# A helical minibinder against a nuclear transport factor 2 family protein

The binder covered a patch on a bacterial nuclear transport factor 2 family protein where a helix lay beside strands and loops, forming a largely nonpolar surface with a charged rim.

Target sequence: MTRAEQVGLAWEKAYMRGDYSSIEELLHPDYICFDHRMGMEVDFEAEKSLVKTVSQFLTLSTLKILYENDDVMVGLVFSKYKEVPPRFMASMITGHFKDGKLFRNEIVREVLDYDPAETRDWNWEDYE

Starting binder, 69 residues: MSLEELLEEAEAKGYSLDELIDIAFKYILRKLKEASENSSEEEVAKVSAELAEEAYKLLDKVLEERRRQ

Predicted structure:
């Protein structure tokens, strides 16, 4: 399991199970996330608040690592918003490492007009 | 403007759940930035938890009302 894969699984635990223990070990002390849809910086404490707010209203797929090296990672993750009819979103996430720790995330998110699970080898039930 | 008023306005405009959640996120982030400028880390963490609970309850209320319709 690579460092980028560990980061993706650690965030999955945080978002889906409220378990931050894994991600806390991987974050740089000065970690910040920039969300390009909101235009705002989100530190770790704020991110925990946002996760607590939404964990029952959405499901995340596993972050698929598209690229990684010692300095950066790039991943793709999908979300399903639990409304009727459901809404779907794709998120492209870049991560930047400093001293072997995740130092900065940047997130670009886009609403989808299709269900991303329809053409993939997983189902939303696998993550719910 | 309170979070409840923001969400009621957005609901009247027909906003989807992802849009309502982003409104709540922006509200939480603004309040946390204000708190961090004037408060200890312990107080910011308390405010953070209170904001999350408030947002969760208001969003849940919106979804419950939508299910009845």
């Amino acid at each position: 399991m690579t460092r980028a894969e560990q980061v993706g699984l650690a965030w999955e635990k945080a978002y889906m199970r409220g378990d931050y223990s894994s991600i806390e070990e991987l974050l740089h002390p000065d970690y910040i996330c920039f969300d390009h849809r909101m235009g705002m910086e989100v530190d770790f404490e704020a991110e925990k608040s946002l996760v607590k707010t939404v964990s029952q209203f959405l499901t995340l797929s596993t972050l698929k690592i598209l690229y990684e090296n010692d300095d950066v990672m790039v991943g793709l993750v999908f979300s399903k918003y639990k409304e009727v009819p459901p809404r779907f979103m794709a998120s492209m996430i870049t991560g930047h490492f400093k001293d072997g720790k995740l130092f900065r995330n940047e997130i670009v998110r886009e609403v989808l007009d299709y269900d991303p699970a329809e053409t993939r080898d997983w189902n939303w039930e696998d993550y719910e | 403007m309170s979070l409840e008023e923001l969400l009621e306005e957005a609901e009247a405009k027909g906003y989807s759940l992802d849009e309502l959640i982003d409104i709540a996120f922006k509200y939480i982030l603004r309040k946390l930035k204000e708190a961090s400028e004037n408060s200890s880390e312990e107080e910011v963490a308390k405010v953070s938890a209170e904001l999350a609970e408030e947002a969760y309850k208001l969003l849940d209320k919106v979804l419950e009302e939508r299910r009845r319709q």

The binder's second helix laid I21, F25, I28 and L29 across the middle of this patch, while its D18 and D22 faced a cluster of target arginines. Its third helix followed the target helix from S49 to F57. All structures and outcomes described here were computational predictions, and none was measured in a laboratory.

## The arginine cluster

The first mutant changed S to A at position 16 and D to G at position 18, and the modelled interface deteriorated relative to the starting design. Alanine still rested against target R87, as serine had. Binder D18, however, had formed salt bridges with target R37 and R87 and packed against Y81 and M89, whereas glycine only grazed Y81 and E83. Losing that side chain was the likelier cost, though the swaps were not separated.

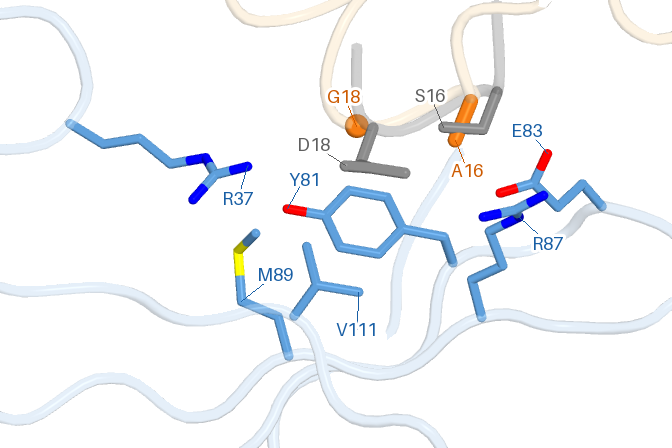
Binder D to G at position 18 and S to A at position 16 near target R37, Y81 and R87, with old side chains gray, new ones orange and target residues blue. Only one of the repeated predictions is pictured each time, with dashes for its possible hydrogen bonds; the discussion ignores those that don't recur across predictions.

With S to E at position 16 and D to Q at position 22, predicted affinity was far lower. Binder S16 had touched target R87, and binder D22 had paired with target R37 and R109. Neutral glutamine cannot form those salt bridges, but the mutant could not be placed reliably, so its contacts remained unknown. The starting design stayed the current lead.

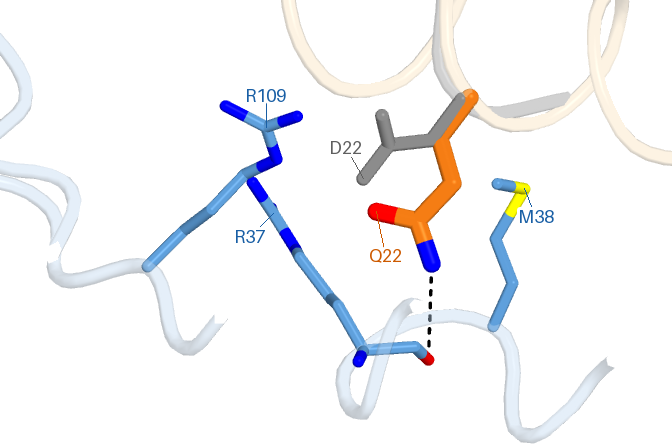
Binder D to Q at position 22, with target R37, M38 and R109.

## Along the target helix

Swapping Y to K at position 56 increased predicted affinity. Tyrosine had lain against target Q56 and F57; lysine kept both and also reached T53, while binder D60 gained a hydrogen bond to target Q56. A slender, flexible side chain may have fitted this stretch better than a ring. This mutant became the current lead.

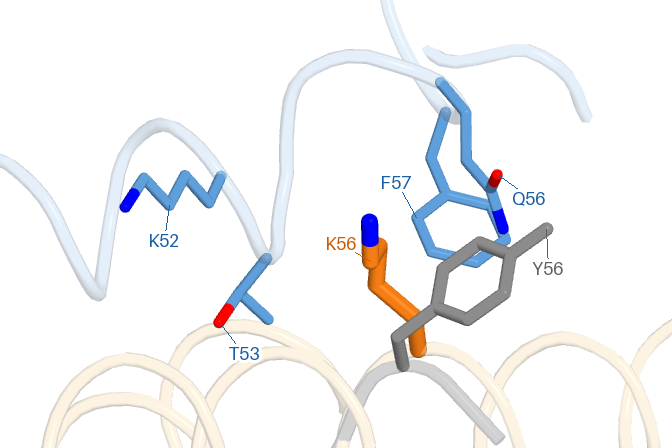
Binder Y to K at position 56, beside target T53, Q56 and F57.

A mutant combining L to E at position 29 with S to D at position 48 was predicted to bind more weakly and was dropped. Leucine had covered target M38, M40 and V42, whereas glutamate met M40 and A46, bringing a charge into nonpolar surroundings. At binder position 48, aspartate hydrogen-bonded to target S49 but lost serine's bond to target E45, perhaps through repulsion between the acids. Either swap could have been responsible.

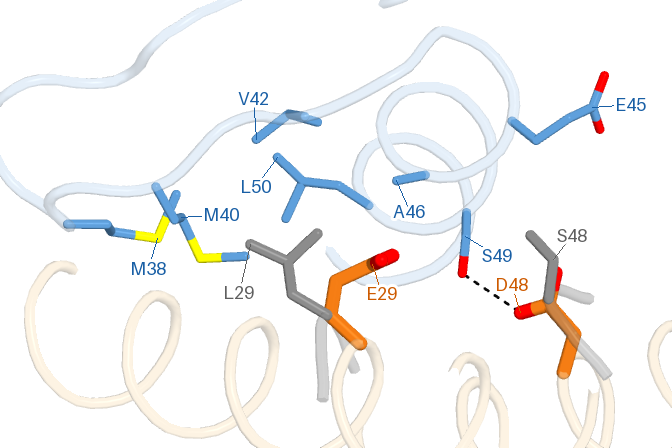
Binder L to E at position 29 and S to D at position 48, with target M38, M40, V42, E45 and S49.

Four swaps came together next: S to K at position 36, A to D at position 49, A to G at position 55 and L to G at position 58. The modelled interface improved, and all four entered the current lead. Binder positions 36 and 49, previously without lasting contacts, now formed salt bridges with target D43 and K52, respectively. Binder G55 only brushed target T53, where alanine had packed, and position 58 had no stable target partner before or after. The new charge pairs offered the most plausible explanation, although neither was tested alone.

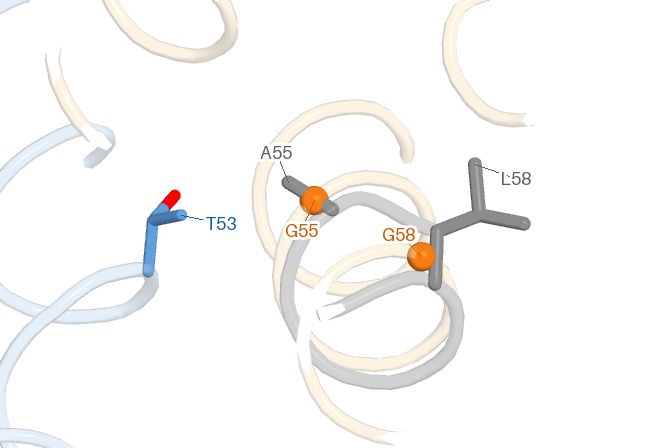
Binder A to G at position 55 and L to G at position 58, with target T53.

## The nonpolar centre and its flanks

Changing D to S at position 18, E to R at position 19, L to V at position 29 and L to I at position 51 gave a design inferior by the score. Binder S18 kept target Y81 but lost M89 and both salt bridges. Binder V29 held target M40 and V42 while releasing M38 and L50. The other two positions had only marginal contacts to begin with. Reduced coverage at position 18 was a reasonable suspect, and none of the swaps was kept.

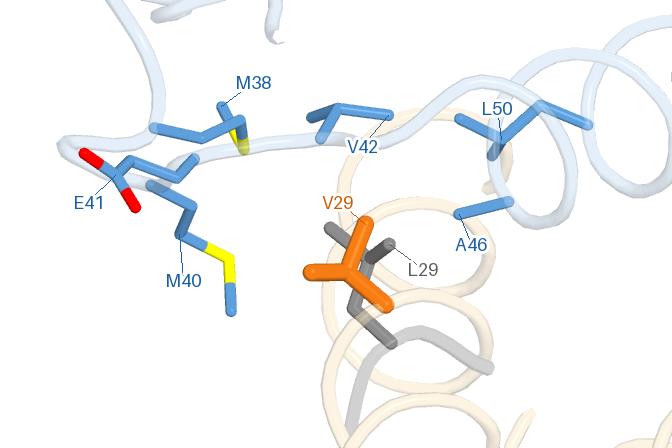
Binder L to V at position 29, among target M38, M40, V42 and L50.

Predicted affinity decreased sharply with I to M at position 21 and L to E at position 59. Methionine retained isoleucine's partners, target V54 and Y81, and added target L58. Binder L59 had leaned on target F57; glutamate kept that contact and made hydrogen bonds to the target backbone from S55 to F57. Elsewhere, binder F25 lost target V54 and binder L29 lost target L50. The cost of burying a charge, together with this disturbed packing, may have outweighed the added bonds.

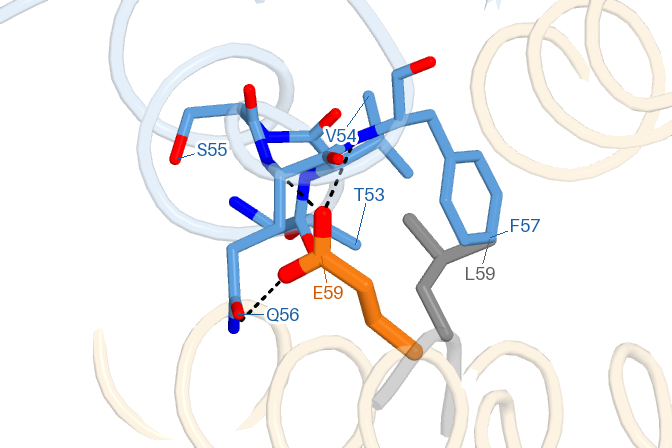
Binder L to E at position 59 near target S55, Q56 and F57, with the old binder overlaid on the new pose.

When L to A at position 29 accompanied K to H at position 56, the modelled interface deteriorated greatly. Of leucine's target partners, M38, M40, V42 and L50, alanine reached only M40, probably leaving the patch poorly filled. Histidine exchanged lysine's contact with target T53 for packing against Q56 and F57. It also hydrogen-bonded to target Q56, while binder D60 ceased to do so.

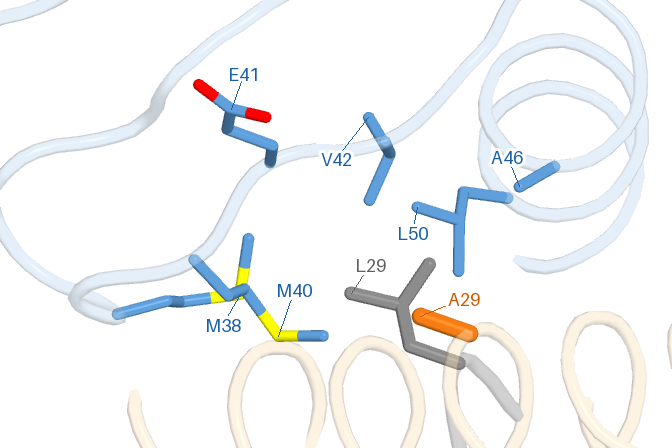
Binder L to A at position 29, facing target M38, M40, V42 and L50.

Pairing E to I at position 19 with the same K to H at position 56 lowered predicted affinity. Binder position 19 merely skimmed target R37 in either form. Histidine again left target T53 for Q56 and F57, and binder D60 again lost its hydrogen bond. Histidine thus seemed a poorer fit than lysine, and the steeper decline of the preceding mutant suggested a separate penalty for alanine at position 29.

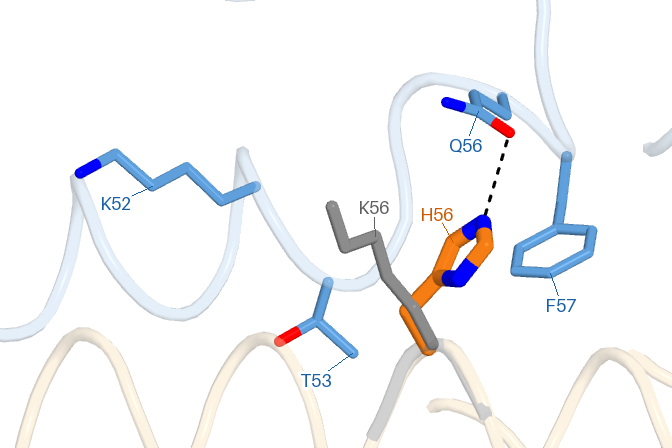
Binder K to H at position 56, alongside target K52, T53, Q56 and F57.

The mutant with D to W at position 18 and L to I at position 29 was about level with the current lead by the score and was not adopted. Isoleucine preserved all of leucine's contacts. Tryptophan gave up aspartate's salt bridges but spread over target R37, Y81, M89 and V111, while binder D22 lost its bridge to target R37. Broad packing may have made up for the charge pairs in a way that glycine and serine could not.

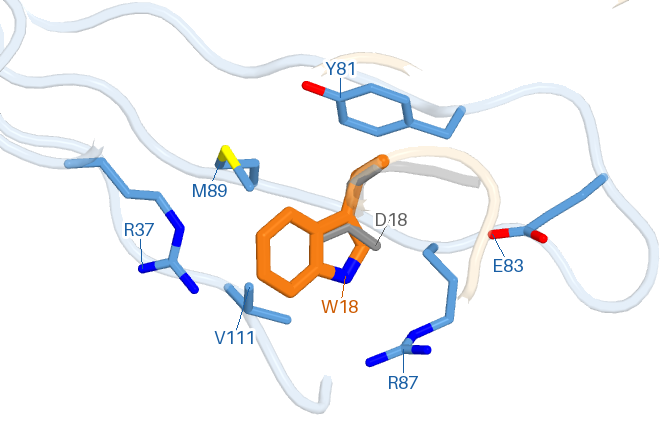
Binder D to W at position 18, with target R37, Y81, R87, M89 and V111.

On its own, L to M at position 29 left predicted affinity essentially unchanged. Methionine kept target M40 and V42 and traded M38 and L50 for A46. The site apparently accepted another nonpolar side chain of similar size, but leucine stayed.

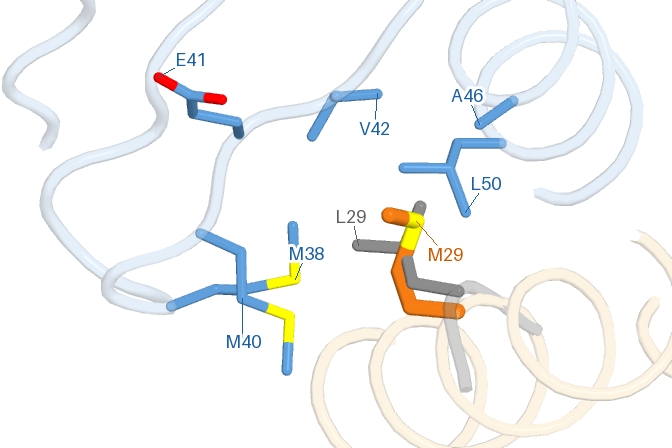
Binder L to M at position 29, near target M40, V42, A46 and L50.

## Between rim and centre

Exchanging R to K at position 66 made little difference to the modelled interface. Arginine had formed a salt bridge with target E83, which lysine scarcely reached. This pair near the binder's end probably contributed little, as is common for charges exposed to water. The current lead retained arginine.

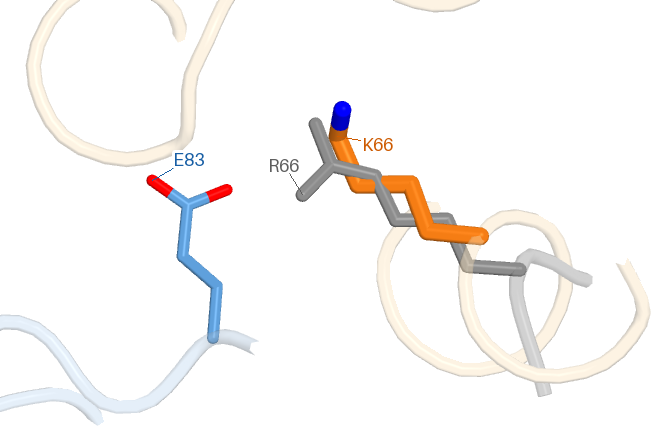
Binder R to K at position 66, opposite target E83.

With F to M at position 25 and S to A at position 48, the binder was predicted to bind more tightly, and both swaps were carried forward. Methionine met the same target residues as phenylalanine: M38, L50 and V54. Alanine kept the backbone hydrogen bond to target S49 but lost serine's contacts with E45. Binder K56 gained target K52, and binder D60 lost its bond to target Q56. These contacts did not readily explain the gain; methionine's flexibility or alanine's preference for helices might have helped.

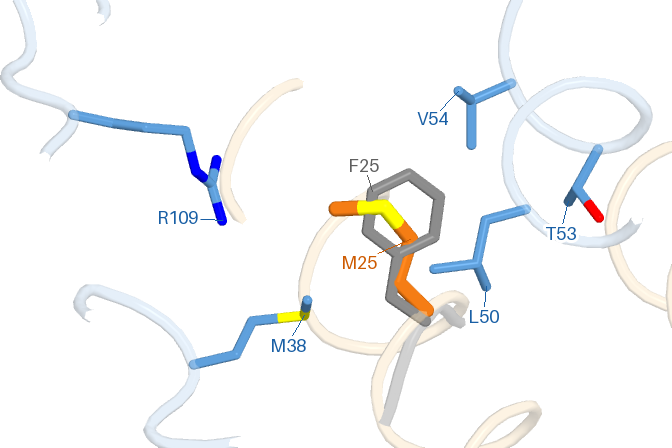
Binder F to M at position 25, among target M38, L50 and V54.

The combination of E to Q at position 19 and R to P at position 66 proved inferior by the score. Glutamine, like glutamate, hardly met target R37, and proline lost the salt bridge to target E83. Since lysine had lost that bridge without evident cost, distortion of the binder's third helix by proline was a likelier cause.

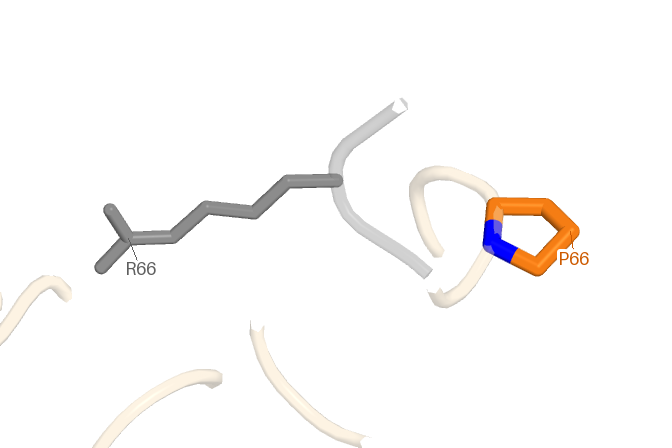
Binder R to P at position 66, with the old binder superimposed on the new pose.

Predicted affinity held roughly steady for L to V at position 29 alone. Valine lost target M38 but maintained M40, V42 and L50. Leucine was kept, yet this tolerance suggested that the earlier valine-containing mutant had suffered mainly from its other swaps, although the current lead had changed in between.

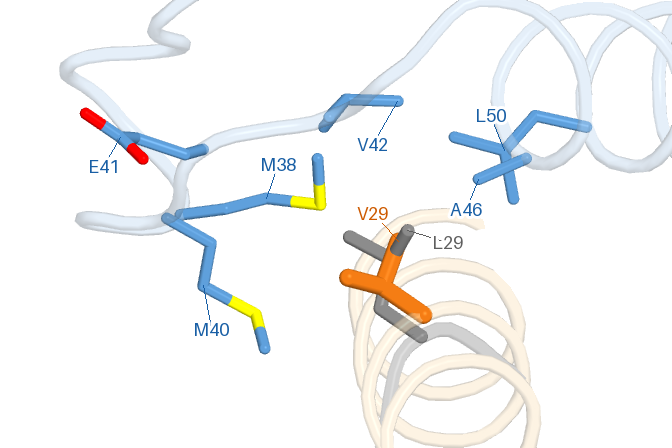
Binder L to V at position 29, with target M38, M40, V42 and L50.

A mutant carrying S to E at position 16 and I to W at position 21 was predicted to bind far more weakly. Glutamate made only glancing contact with target R87, where serine had packed, and tryptophan met the same target V54 and Y81 as isoleucine. Nearby, binder L17 lost target K82 and its backbone hydrogen bond to E83. The large ring may have wedged this edge open, but glutamate at position 16 had accompanied a large decline before, so the cause remained unresolved.

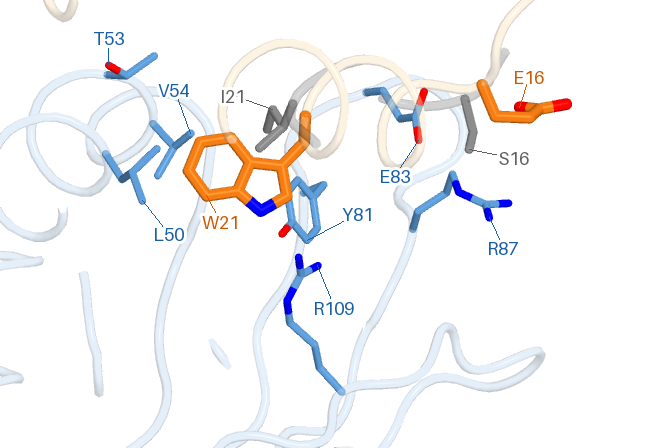
Binder S to E at position 16 and I to W at position 21, with target V54, Y81, E83 and R87.

## The whole interface

The best design combined M25, K36, A48, D49, G55, K56 and G58. It was far superior to the starting binder by the score, and its interface was modelled with confidence.

Final sequence: MSLEELLEEAEAKGYSLDELIDIAMKYILRKLKEAKENSSEEEVAKVADELAEEGKKGLDKVLEERRRQ

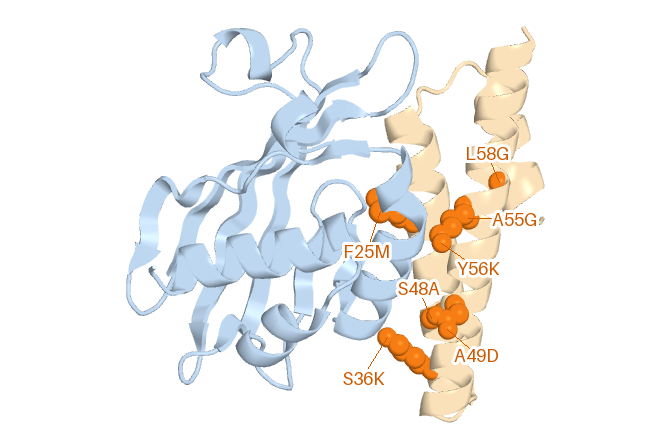
The final complex, with the target pale blue, the binder pale orange and side chains that differ from the start shown as orange spheres.

The predictions favored a nonpolar centre of moderately sized binder side chains: isoleucine at 21 against target V54 and Y81, methionine at 25 against M38, L50 and V54, and leucine at 59 against F57. Binder position 29, over target M40 and V42, accommodated leucine, methionine, valine or, in a paired swap, isoleucine.

Around that centre, the favored design placed complementary charges: binder D18 and D22 at the target arginines, binder K36 at target D43, and binder D49 at target K52. Lysine at binder position 56 was the only improvement traced to a single swap. Position 18 appeared to need either an acid or enough bulk to cover its site.

The binder changes to avoid, all inferred from combined swaps, were glutamate at 16, 29 or 59, alanine at 29, glycine or serine at 18, tryptophan at 21, loss of the acid at 22, histidine at 56 and proline at 66.